Interviewer: The target is a RES domain-containing protein from Bacteroidota, and the binder is a minibinder of 76 residues.
Target sequence: MEVFRLSSSKYANDLSGTGAKIHGGRWNRKGDAVLYTAGTRALALVEVLVHTTNAYLPLNYQLITIYIPDDSILTIPTKSLPEDWNNIEPSESTSKISTAWLNANEYLSLRVPSVVVEGEYNFLINPLHADFSKVKILRMEDFNFDNRLLKH
Starting binder: QSKEELLDEIYSALERMRRADAAIMAFEYGGGPDGDKDKDKDKKISPEELKEAKREYREAMIELAKAAAKFMDASQ

The two are predicted to dock like this:
Amino acid sequence: MEVFRLSSSKYANDLSGTGAKIHGGRWNRKGDAVLYTAGTRALALVEVLVHTTNAYLPLNYQLITIYIPDDSILTIPTKSLPEDWNNIEPSESTSKISTAWLNANEYLSLRVPSVVVEGEYNFLINPLHADFSKVKILRMEDFNFDNRLLKH
Amino acid sequence: QSKEELLDEIYSALERMRRADAAIMAFEYGGGPDGDKDKDKDKKISPEELKEAKREYREAMIELAKAAAKFMDASQ
């Protein structure tokens, strides 16, 4: 299946999950390497916009289309998530789920619901899983933000 | 809907979302370094204003997602 990532040109080829490892995120603790991807191109755009200040948006983004195997995805129903999974400020409850997934190391990918777009999903990919060698960049397309998004 | 109008909607929704987030953060940290056990002392916003800010944040996020989806479709 295809998943999407909007990234600066400098890091567009980097599938290591090092950025998430350094900074942590909603679904991963600092020290855990995880590659975040979106199930749709629009979700990839929204994820960048909600986390980027308008004071600086790089002009050299790329939309990256990534192939992942669809036979190694752990899915989590929204009903099974902790009550606070979609809090504006993340808690440990979501990162604990991904830690369990990483430690089990059974599935290449973890599908989680998007906080931003109801009914859509993000796909977390374990770069240390044996099947990560099957993950391929299919396309890298130049993507430029409009100058109006650079004001503020 | 034109691509320019969709960009204006994205910008507007993003600006609303960031303003609401700033209000939420001010409530959580408005009591100073020690934290304020009495939330009625958070002089800038009330519990009702916090509830409104959270609602505004989520509404703005939904509008952002809708406008972004339309914009990406128009880019194909």

Designer: All of this is computed, not measured: the structures are modelled, and the outcomes are predictions of binding taken from a model's interface score.

Interviewer: Take L64W and A65L, neighbouring mutations in the binder's second helix. What consequence do they have for binding?

Designer: Binding is predicted to become weaker, so the baseline remains the starting design. Neither the starting design nor this variant is placed on the target with any confidence, so no contacts can explain the result. Both mutations add bulk, and perhaps the helix has little room for it there.

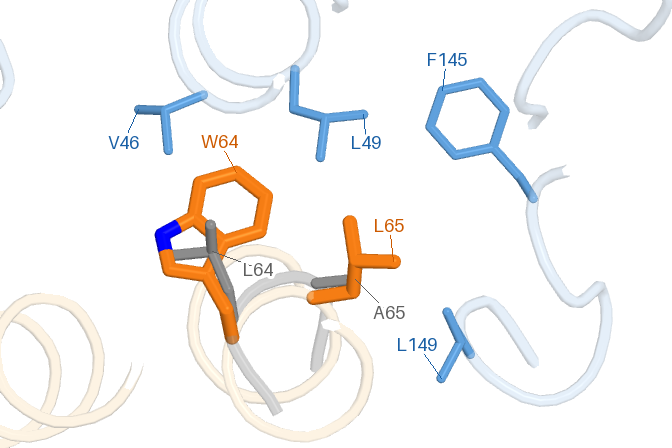
L64W and A65L, with the old side chains in gray, the new in orange and target residues Val46, Leu49, Phe145 and Leu149 in blue; the old binder is laid onto the new pose. These views use one predicted model apiece and draw its polar contacts as dashes; some don't hold up in repeat predictions, and the text doesn't count them.

Interviewer: Next, R18Y in helix 1 and R58T in helix 2. In which direction does binding move?

Designer: Downward: the model expects binding to deteriorate, and the baseline stays. Both mutations remove a positive charge, which may matter, but again there is no trustworthy pose to show what either arginine was doing.

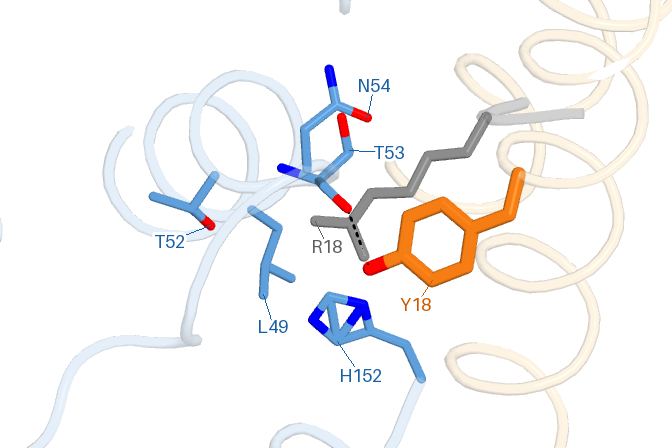
R18Y, shown with target residues Leu49, Thr52, Thr53, Asn54 and His152.

Interviewer: With L14F in helix 1 and F71H in helix 2, is binding tightened or loosened?

Designer: Loosened, by the model's estimate, and the mutations are dropped. Phe14 is larger than Leu14, while His71 is more polar than Phe71. A loss of greasy surface at 71 is a plausible cause, though the uncertain placement leaves it untested.

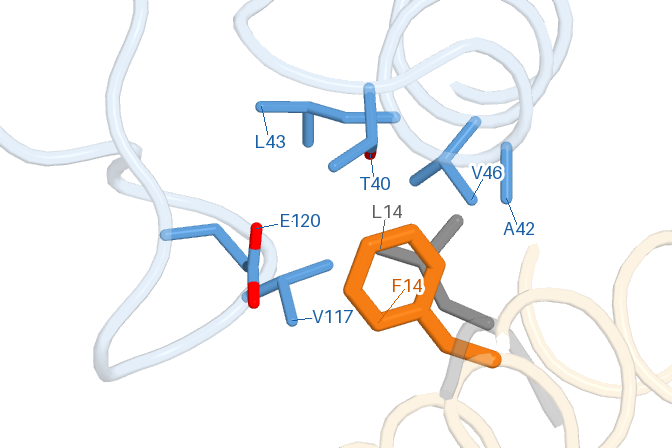
L14F, shown with target residues Thr40, Ala42, Leu43, Val46, Val117 and Glu120; the old binder is laid onto the new pose.

Interviewer: K54L and Y57L put two leucines in helix 2. Is that variant predicted to bind the target less well than the baseline, or better?

Designer: Weaker, most likely, so Lys54 and Tyr57 stay. The variant gains greasy character but gives up a charge at 54 and an aromatic ring at 57. Either loss could be responsible; the model offers no reliable contacts to choose between them.

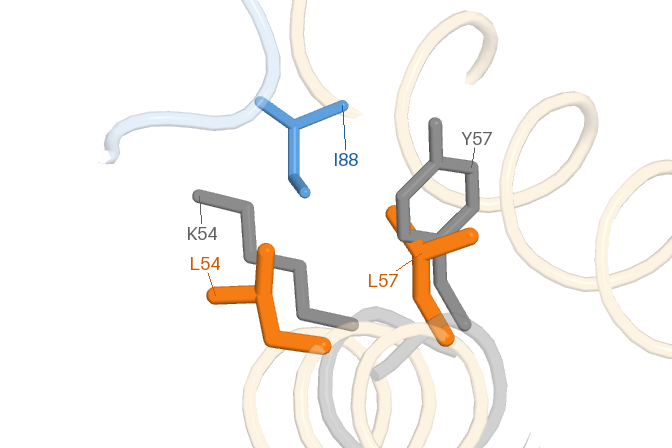
K54L and Y57L, shown with target residue Ile88.

Interviewer: What consequence do E15D in helix 1 and A68M in helix 2 have?

Designer: Weaker binding is predicted, and the baseline is unchanged. E15D keeps the negative charge on a shorter side chain, whereas A68M swaps a very small residue for a long one. The added bulk at 68 is the more drastic change, but that is only a hint about the cause.

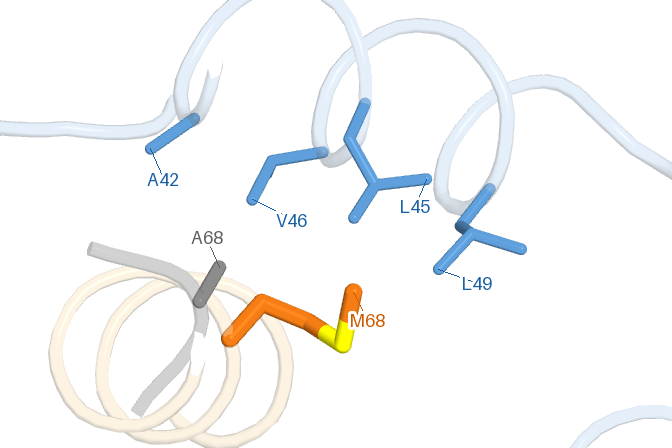
A68M, shown with target residues Ala42, Leu45, Val46 and Leu49.

Interviewer: F71W and M72Q sit side by side near the end of helix 2. Which way does binding go?

Designer: Downward, according to the prediction, so Phe71 and Met72 remain. Trp71 is still aromatic but larger, and Gln72 is polar where Met72 is greasy. The polar swap may hurt if this end of the helix faces a greasy surface, which the unsettled pose cannot confirm.

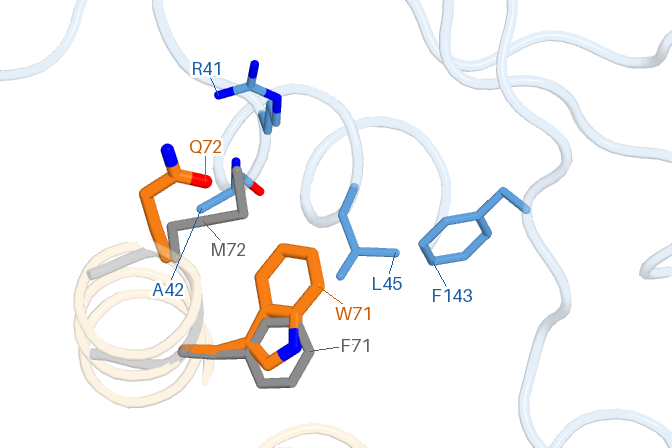
F71W and M72Q, shown with target residues Arg41, Ala42, Leu45 and Phe143; the old binder is laid onto the new pose.

Interviewer: And L14P in helix 1 with M61F in helix 2: tightened or loosened?

Designer: Loosened, in the model's view, and neither mutation is kept. Proline tends to disrupt a helix, so L14P could disturb the binder's own fold. M61F adds a bulky ring at the same time, so the blame can't be assigned.

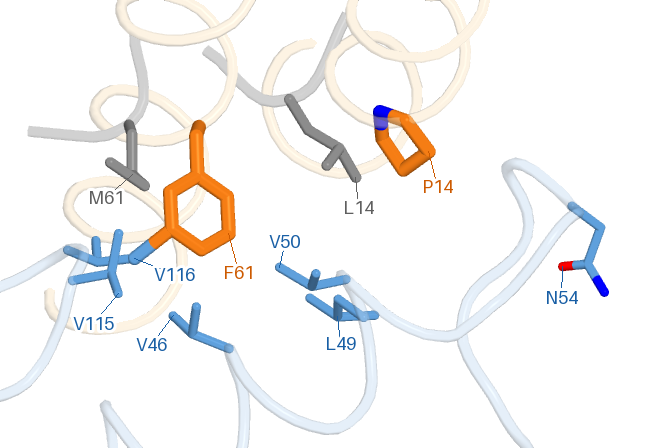
L14P and M61F, shown with target residues Val46, Leu49, Val50, Asn54, Val115 and Val116.

Interviewer: R18N in helix 1 comes with Y57E in helix 2. Weaker or stronger than the baseline?

Designer: Weaker, most likely; the baseline stands. Asn18 lacks arginine's charge, and Glu57 replaces an aromatic ring with a negative charge. Both positions have now been changed twice, each time in a pair predicted to be worse, which suggests that the original residues are useful.

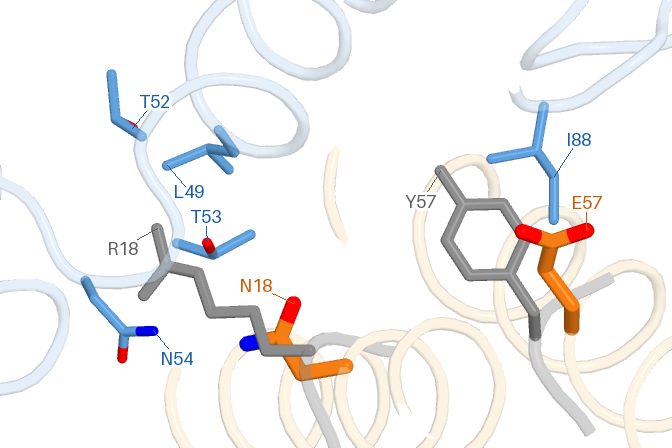
R18N and Y57E, shown with target residues Leu49, Thr52, Thr53, Asn54 and Ile88.

Interviewer: What do I10A in helix 1 and A65T in helix 2 do to binding?

Designer: They are expected to weaken it, and both are set aside. Ala10 loses much of isoleucine's greasy bulk, while Thr65 is larger and more polar than alanine. Either could be costly, but there are still no dependable contacts to consult.

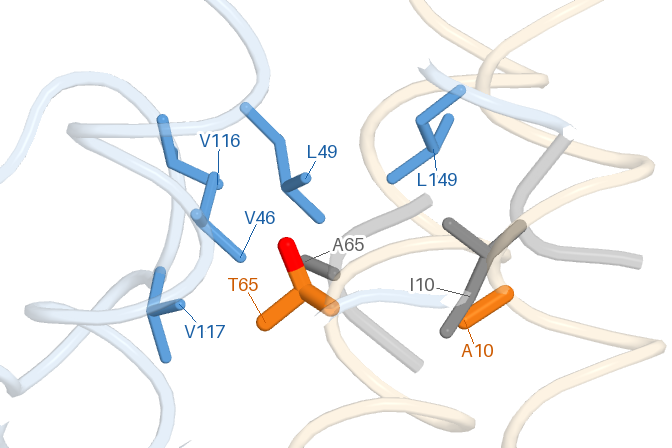
I10A and A65T, shown with target residues Val46, Leu49, Val116, Val117 and Leu149.

Interviewer: Y11M and L14A both fall in helix 1. What direction do you expect?

Designer: Downward: predicted binding deteriorates, and Tyr11 and Leu14 stay. Leu14 has now been replaced by Phe, Pro and Ala, always alongside another mutation and always with a worse prediction. Its greasy, mid-sized side chain may suit the site, though the pose can't show it.

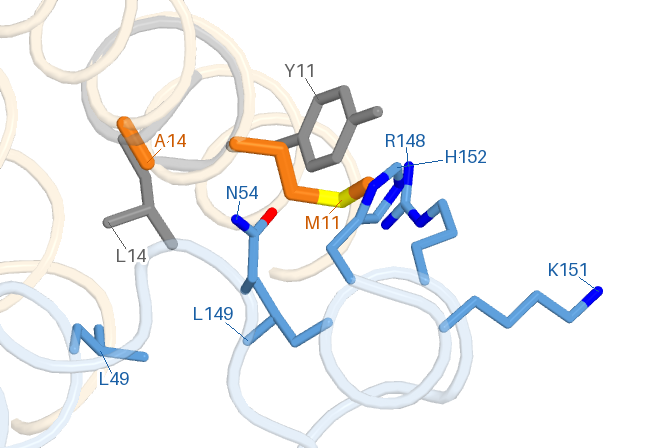
Y11M and L14A, shown with target residues Leu49, Asn54, Arg148, Leu149, Lys151 and His152.

Interviewer: Staying in helix 1, take E4D with Y11A. Is binding tightened or loosened?

Designer: Tightened, and by a large margin, in the prediction; this variant becomes the baseline. It also has contacts to read. Asp4 forms a salt bridge with the target's Arg148, and its backbone hydrogen-bonds to the same residue. Ala11 rests against Arg148 too. Perhaps the smaller Ala11 makes room for this arrangement, but the two mutations came together and can't be credited separately.

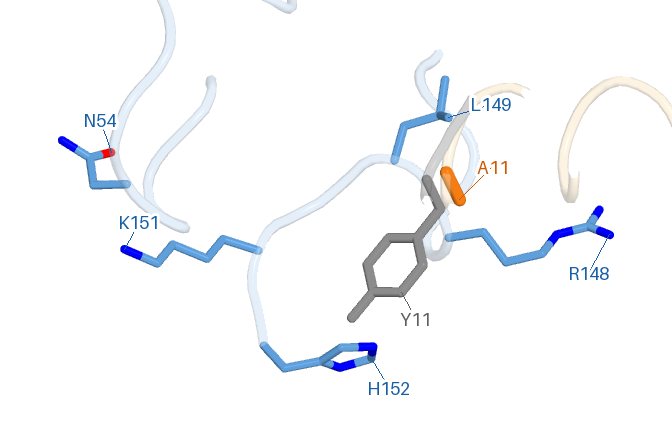
Y11A, shown with target residues Asn54, Arg148, Leu149, Lys151 and His152.

Interviewer: On that new baseline, try D8Q and L14M in helix 1 with K54L and L64R in helix 2. Weaker or stronger?

Designer: Far weaker, most likely, and the baseline keeps its residues. There, Asp8 forms a salt bridge with Arg148, Leu14 touches Leu49 and Leu64 touches Val46, while Lys54 has no lasting contact. In the variant, the confident pose is gone altogether. Losing the charge at 8 and putting a charge at greasy position 64 are both plausible causes.

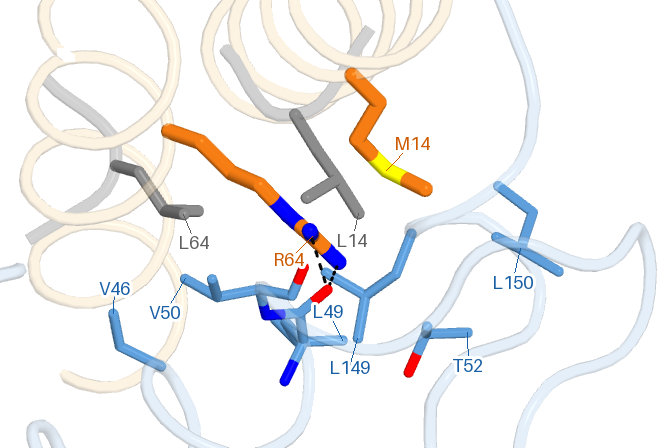
L14M and L64R, shown with target residues Val46, Leu49, Val50, Thr52, Leu149 and Leu150.

Interviewer: What consequence do D4S and D21L, both in helix 1, have for binding?

Designer: Binding is predicted to become stronger, and the variant is the new baseline. Ser4 keeps the backbone hydrogen bond to Arg148 and exchanges the salt bridge for another hydrogen bond. Position 21 makes only slight contact with Ile88, before and after. Leu21 does suit a greasy neighbour better than a charged Asp, but the contacts don't really account for the gain.

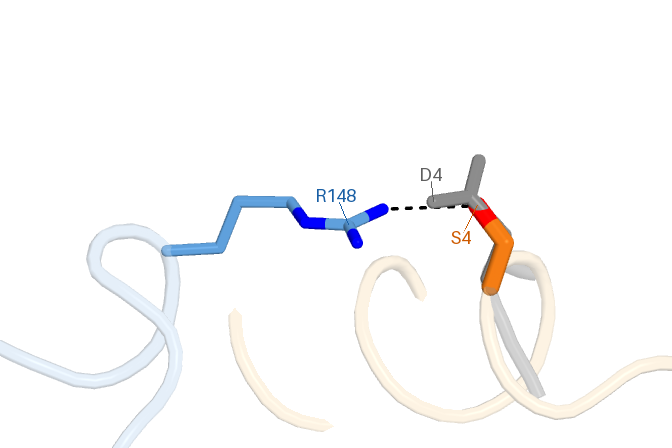
D4S, shown with target residue Arg148.

Interviewer: Now I24M and Y29E in helix 1, with F71L and M72F in helix 2. Which direction?

Designer: Sharply downward, the model predicts, so the baseline is kept. Met24 still meets Ile88, but Glu29 loses Tyr29's contact with the target's Glu89. Leu71 loses Phe71's contact with Phe143 and only grazes Leu45. Phe72 still touches Arg41, Ala42 and Leu45, yet loses Phe143 and the backbone hydrogen bond to Arg41. Adding negative charge near Glu89 probably doesn't help, though four mutations share the result.

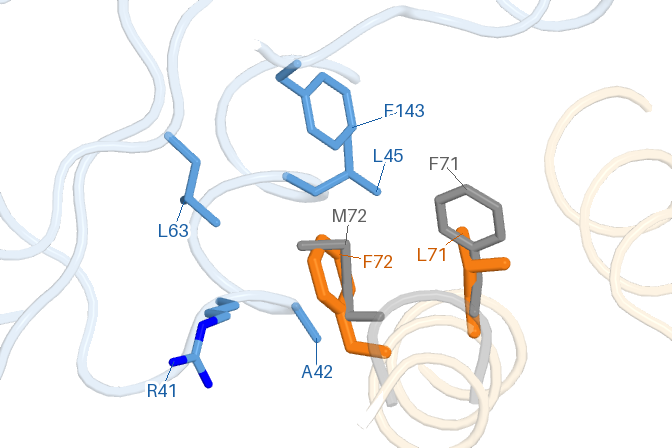
F71L and M72F, shown with target residues Arg41, Ala42, Leu45, Leu63 and Phe143.

Interviewer: I10F, A11V and L21R are in helix 1, and F71Q is in helix 2. Tightened or loosened?

Designer: Loosened considerably, by prediction, and none is carried forward. Some contacts actually grow: Phe10 adds Leu45 and Leu49 to Leu149, and Arg21 gains a salt bridge with Glu89. Against that, Val11 has a poorer hold on Arg148, Ser4 loses its backbone hydrogen bond there, and Gln71 loses Phe143. A polar side chain seems a poor partner for that phenylalanine.

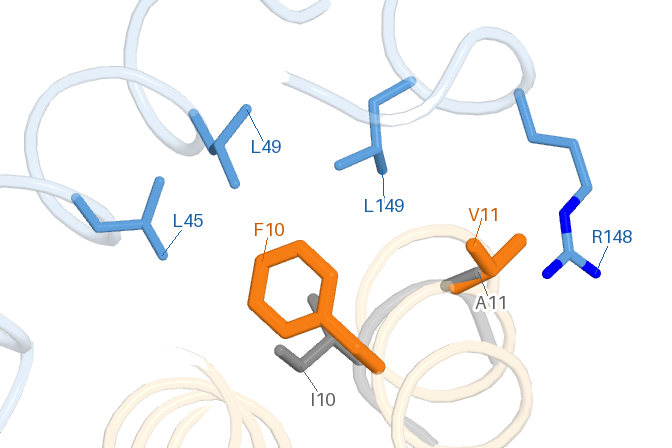
I10F and A11V, shown with target residues Leu45, Leu49, Arg148 and Leu149.

Interviewer: And L7V with I10M, both in helix 1: is the predicted binding weaker than the baseline's, or stronger?

Designer: Stronger, most likely, and this becomes the baseline. Yet the partners are the same: residue 7 still touches Asp146, Arg148 and Leu149, and residue 10 still touches Leu149. Both positions stay greasy with a change of shape, so a subtly better fit is possible, but the contacts don't demonstrate one.

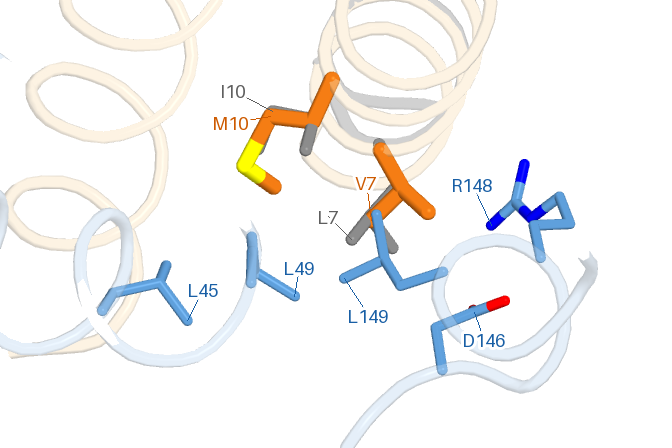
L7V and I10M, shown with target residues Leu45, Leu49, Asp146, Arg148 and Leu149.

Interviewer: What about E28N in helix 1 and I62K in helix 2?

Designer: No real consequence: predicted binding is about the same, and the baseline is retained. Asn28 gains a slight touch on Glu89, while residue 62 has no steady contact either way. Elsewhere, Tyr29 gains a hydrogen bond to Glu89 and Lys54 reaches Ile88, but Ile24 loses Ile88 and Met72 loses its backbone hydrogen bond to Arg41. Gains and losses may roughly cancel.

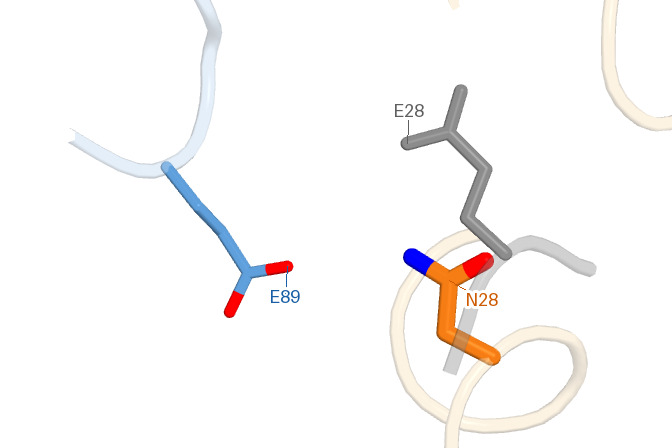
E28N, shown with target residue Glu89.

Interviewer: Then E15Q in helix 1, with Y57W, M61A and S75L in helix 2. Which way does binding move?

Designer: Upward: binding is predicted to improve, and all four mutations join the baseline. Trp57 keeps Ile88 and adds Val116, which fits a larger aromatic surface. Ala61 gives up Val50 and only brushes Val116, but Leu14 now reaches Val50, and Arg58's side chain hydrogen-bonds to the backbone of Val115. Leu75 grazes Phe143; Gln15 touches nothing steadily. The gain belongs to the set.

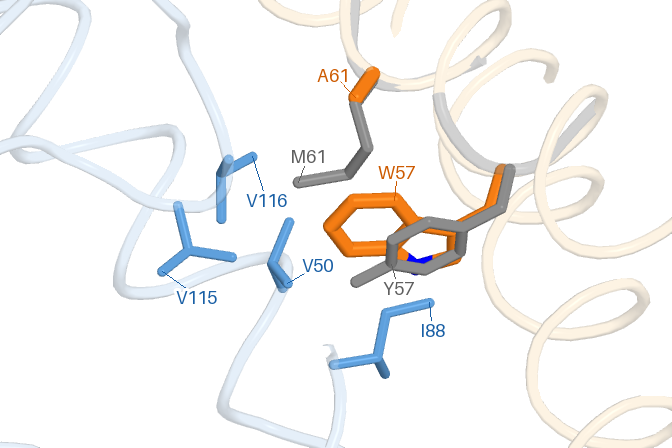
Y57W and M61A, shown with target residues Val50, Ile88, Val115 and Val116.

Interviewer: And L64Y with A69Q, both in helix 2: tightened or loosened?

Designer: Much loosened, the model suggests, so the baseline stands. Tyr64 still touches Val46, and Gln69 lightly meets Thr40, Arg41 and Ala42, where Ala69 met only Ala42. But Phe71 loses Phe143. The two larger side chains may push the helix out of its best fit, though neither can be singled out.

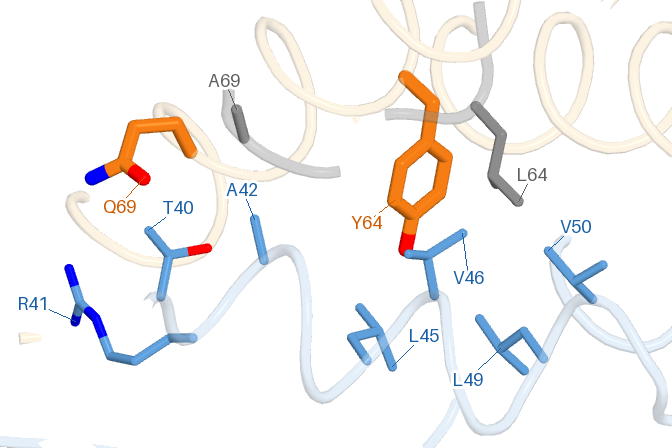
L64Y and A69Q, shown with target residues Thr40, Arg41, Ala42, Leu45, Val46, Leu49 and Val50.

Interviewer: Which design finishes as the best?

Designer: The one carrying E4S, L7V, I10M, Y11A, E15Q, D21L, Y57W, M61A and S75L. It is predicted to bind far better than the starting design, with a confidently modelled interface.
Final binder: QSKSELVDEMASALQRMRRALAAIMAFEYGGGPDGDKDKDKDKKISPEELKEAKREWREAAIELAKAAAKFMDALQ

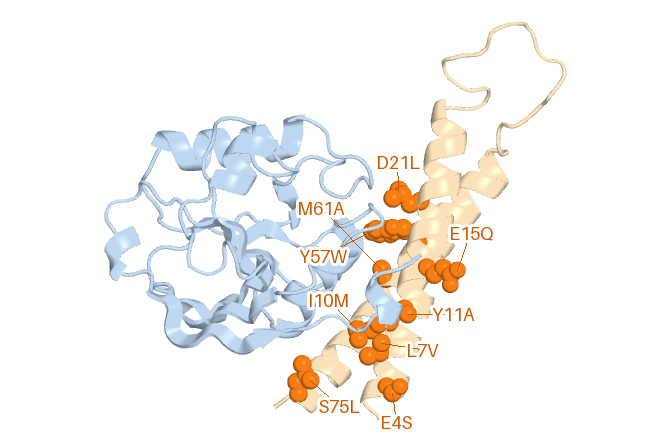
The whole final complex, with the target in pale blue, the binder in pale orange and the side chains that differ from the start as orange spheres.

Interviewer: So what does this target want from a binder?

Designer: The predictions favor two helices with different jobs. In helix 1, Ser4 and Asp8 engage Arg148 through hydrogen bonds and a salt bridge, with small Ala11 beside them. Val7, Met10 and Leu14 supply greasy contacts around Leu149, Leu49 and Val50. Arg18 is worth keeping: it hydrogen-bonds to His152 in the final model, and both replacements came in pairs predicted to be weaker.

In helix 2, position 57 wants a large aromatic side chain against Ile88 and Val116; Leu and Glu both appeared in variants predicted to be weaker. Arg58 holds the backbone of Val115. Leu64 suits Val46, Ala65 sits against Val117, and Phe71 and Met72 cover the greasy patch around Phe143. Every replacement tried at those last four positions came with a worse prediction, though always in company.

What to avoid, then, is polar or charged residues at 64 and 71, extra bulk at 65, and probably bulk at 68 and 69. Near Glu89, more negative charge looks unwise. Glu28 already sits close to it, yet E28N, tested with I62K, made no clear difference, so that spot remains open. Since the mutations were always combined, these are leanings to test one at a time, not settled rules.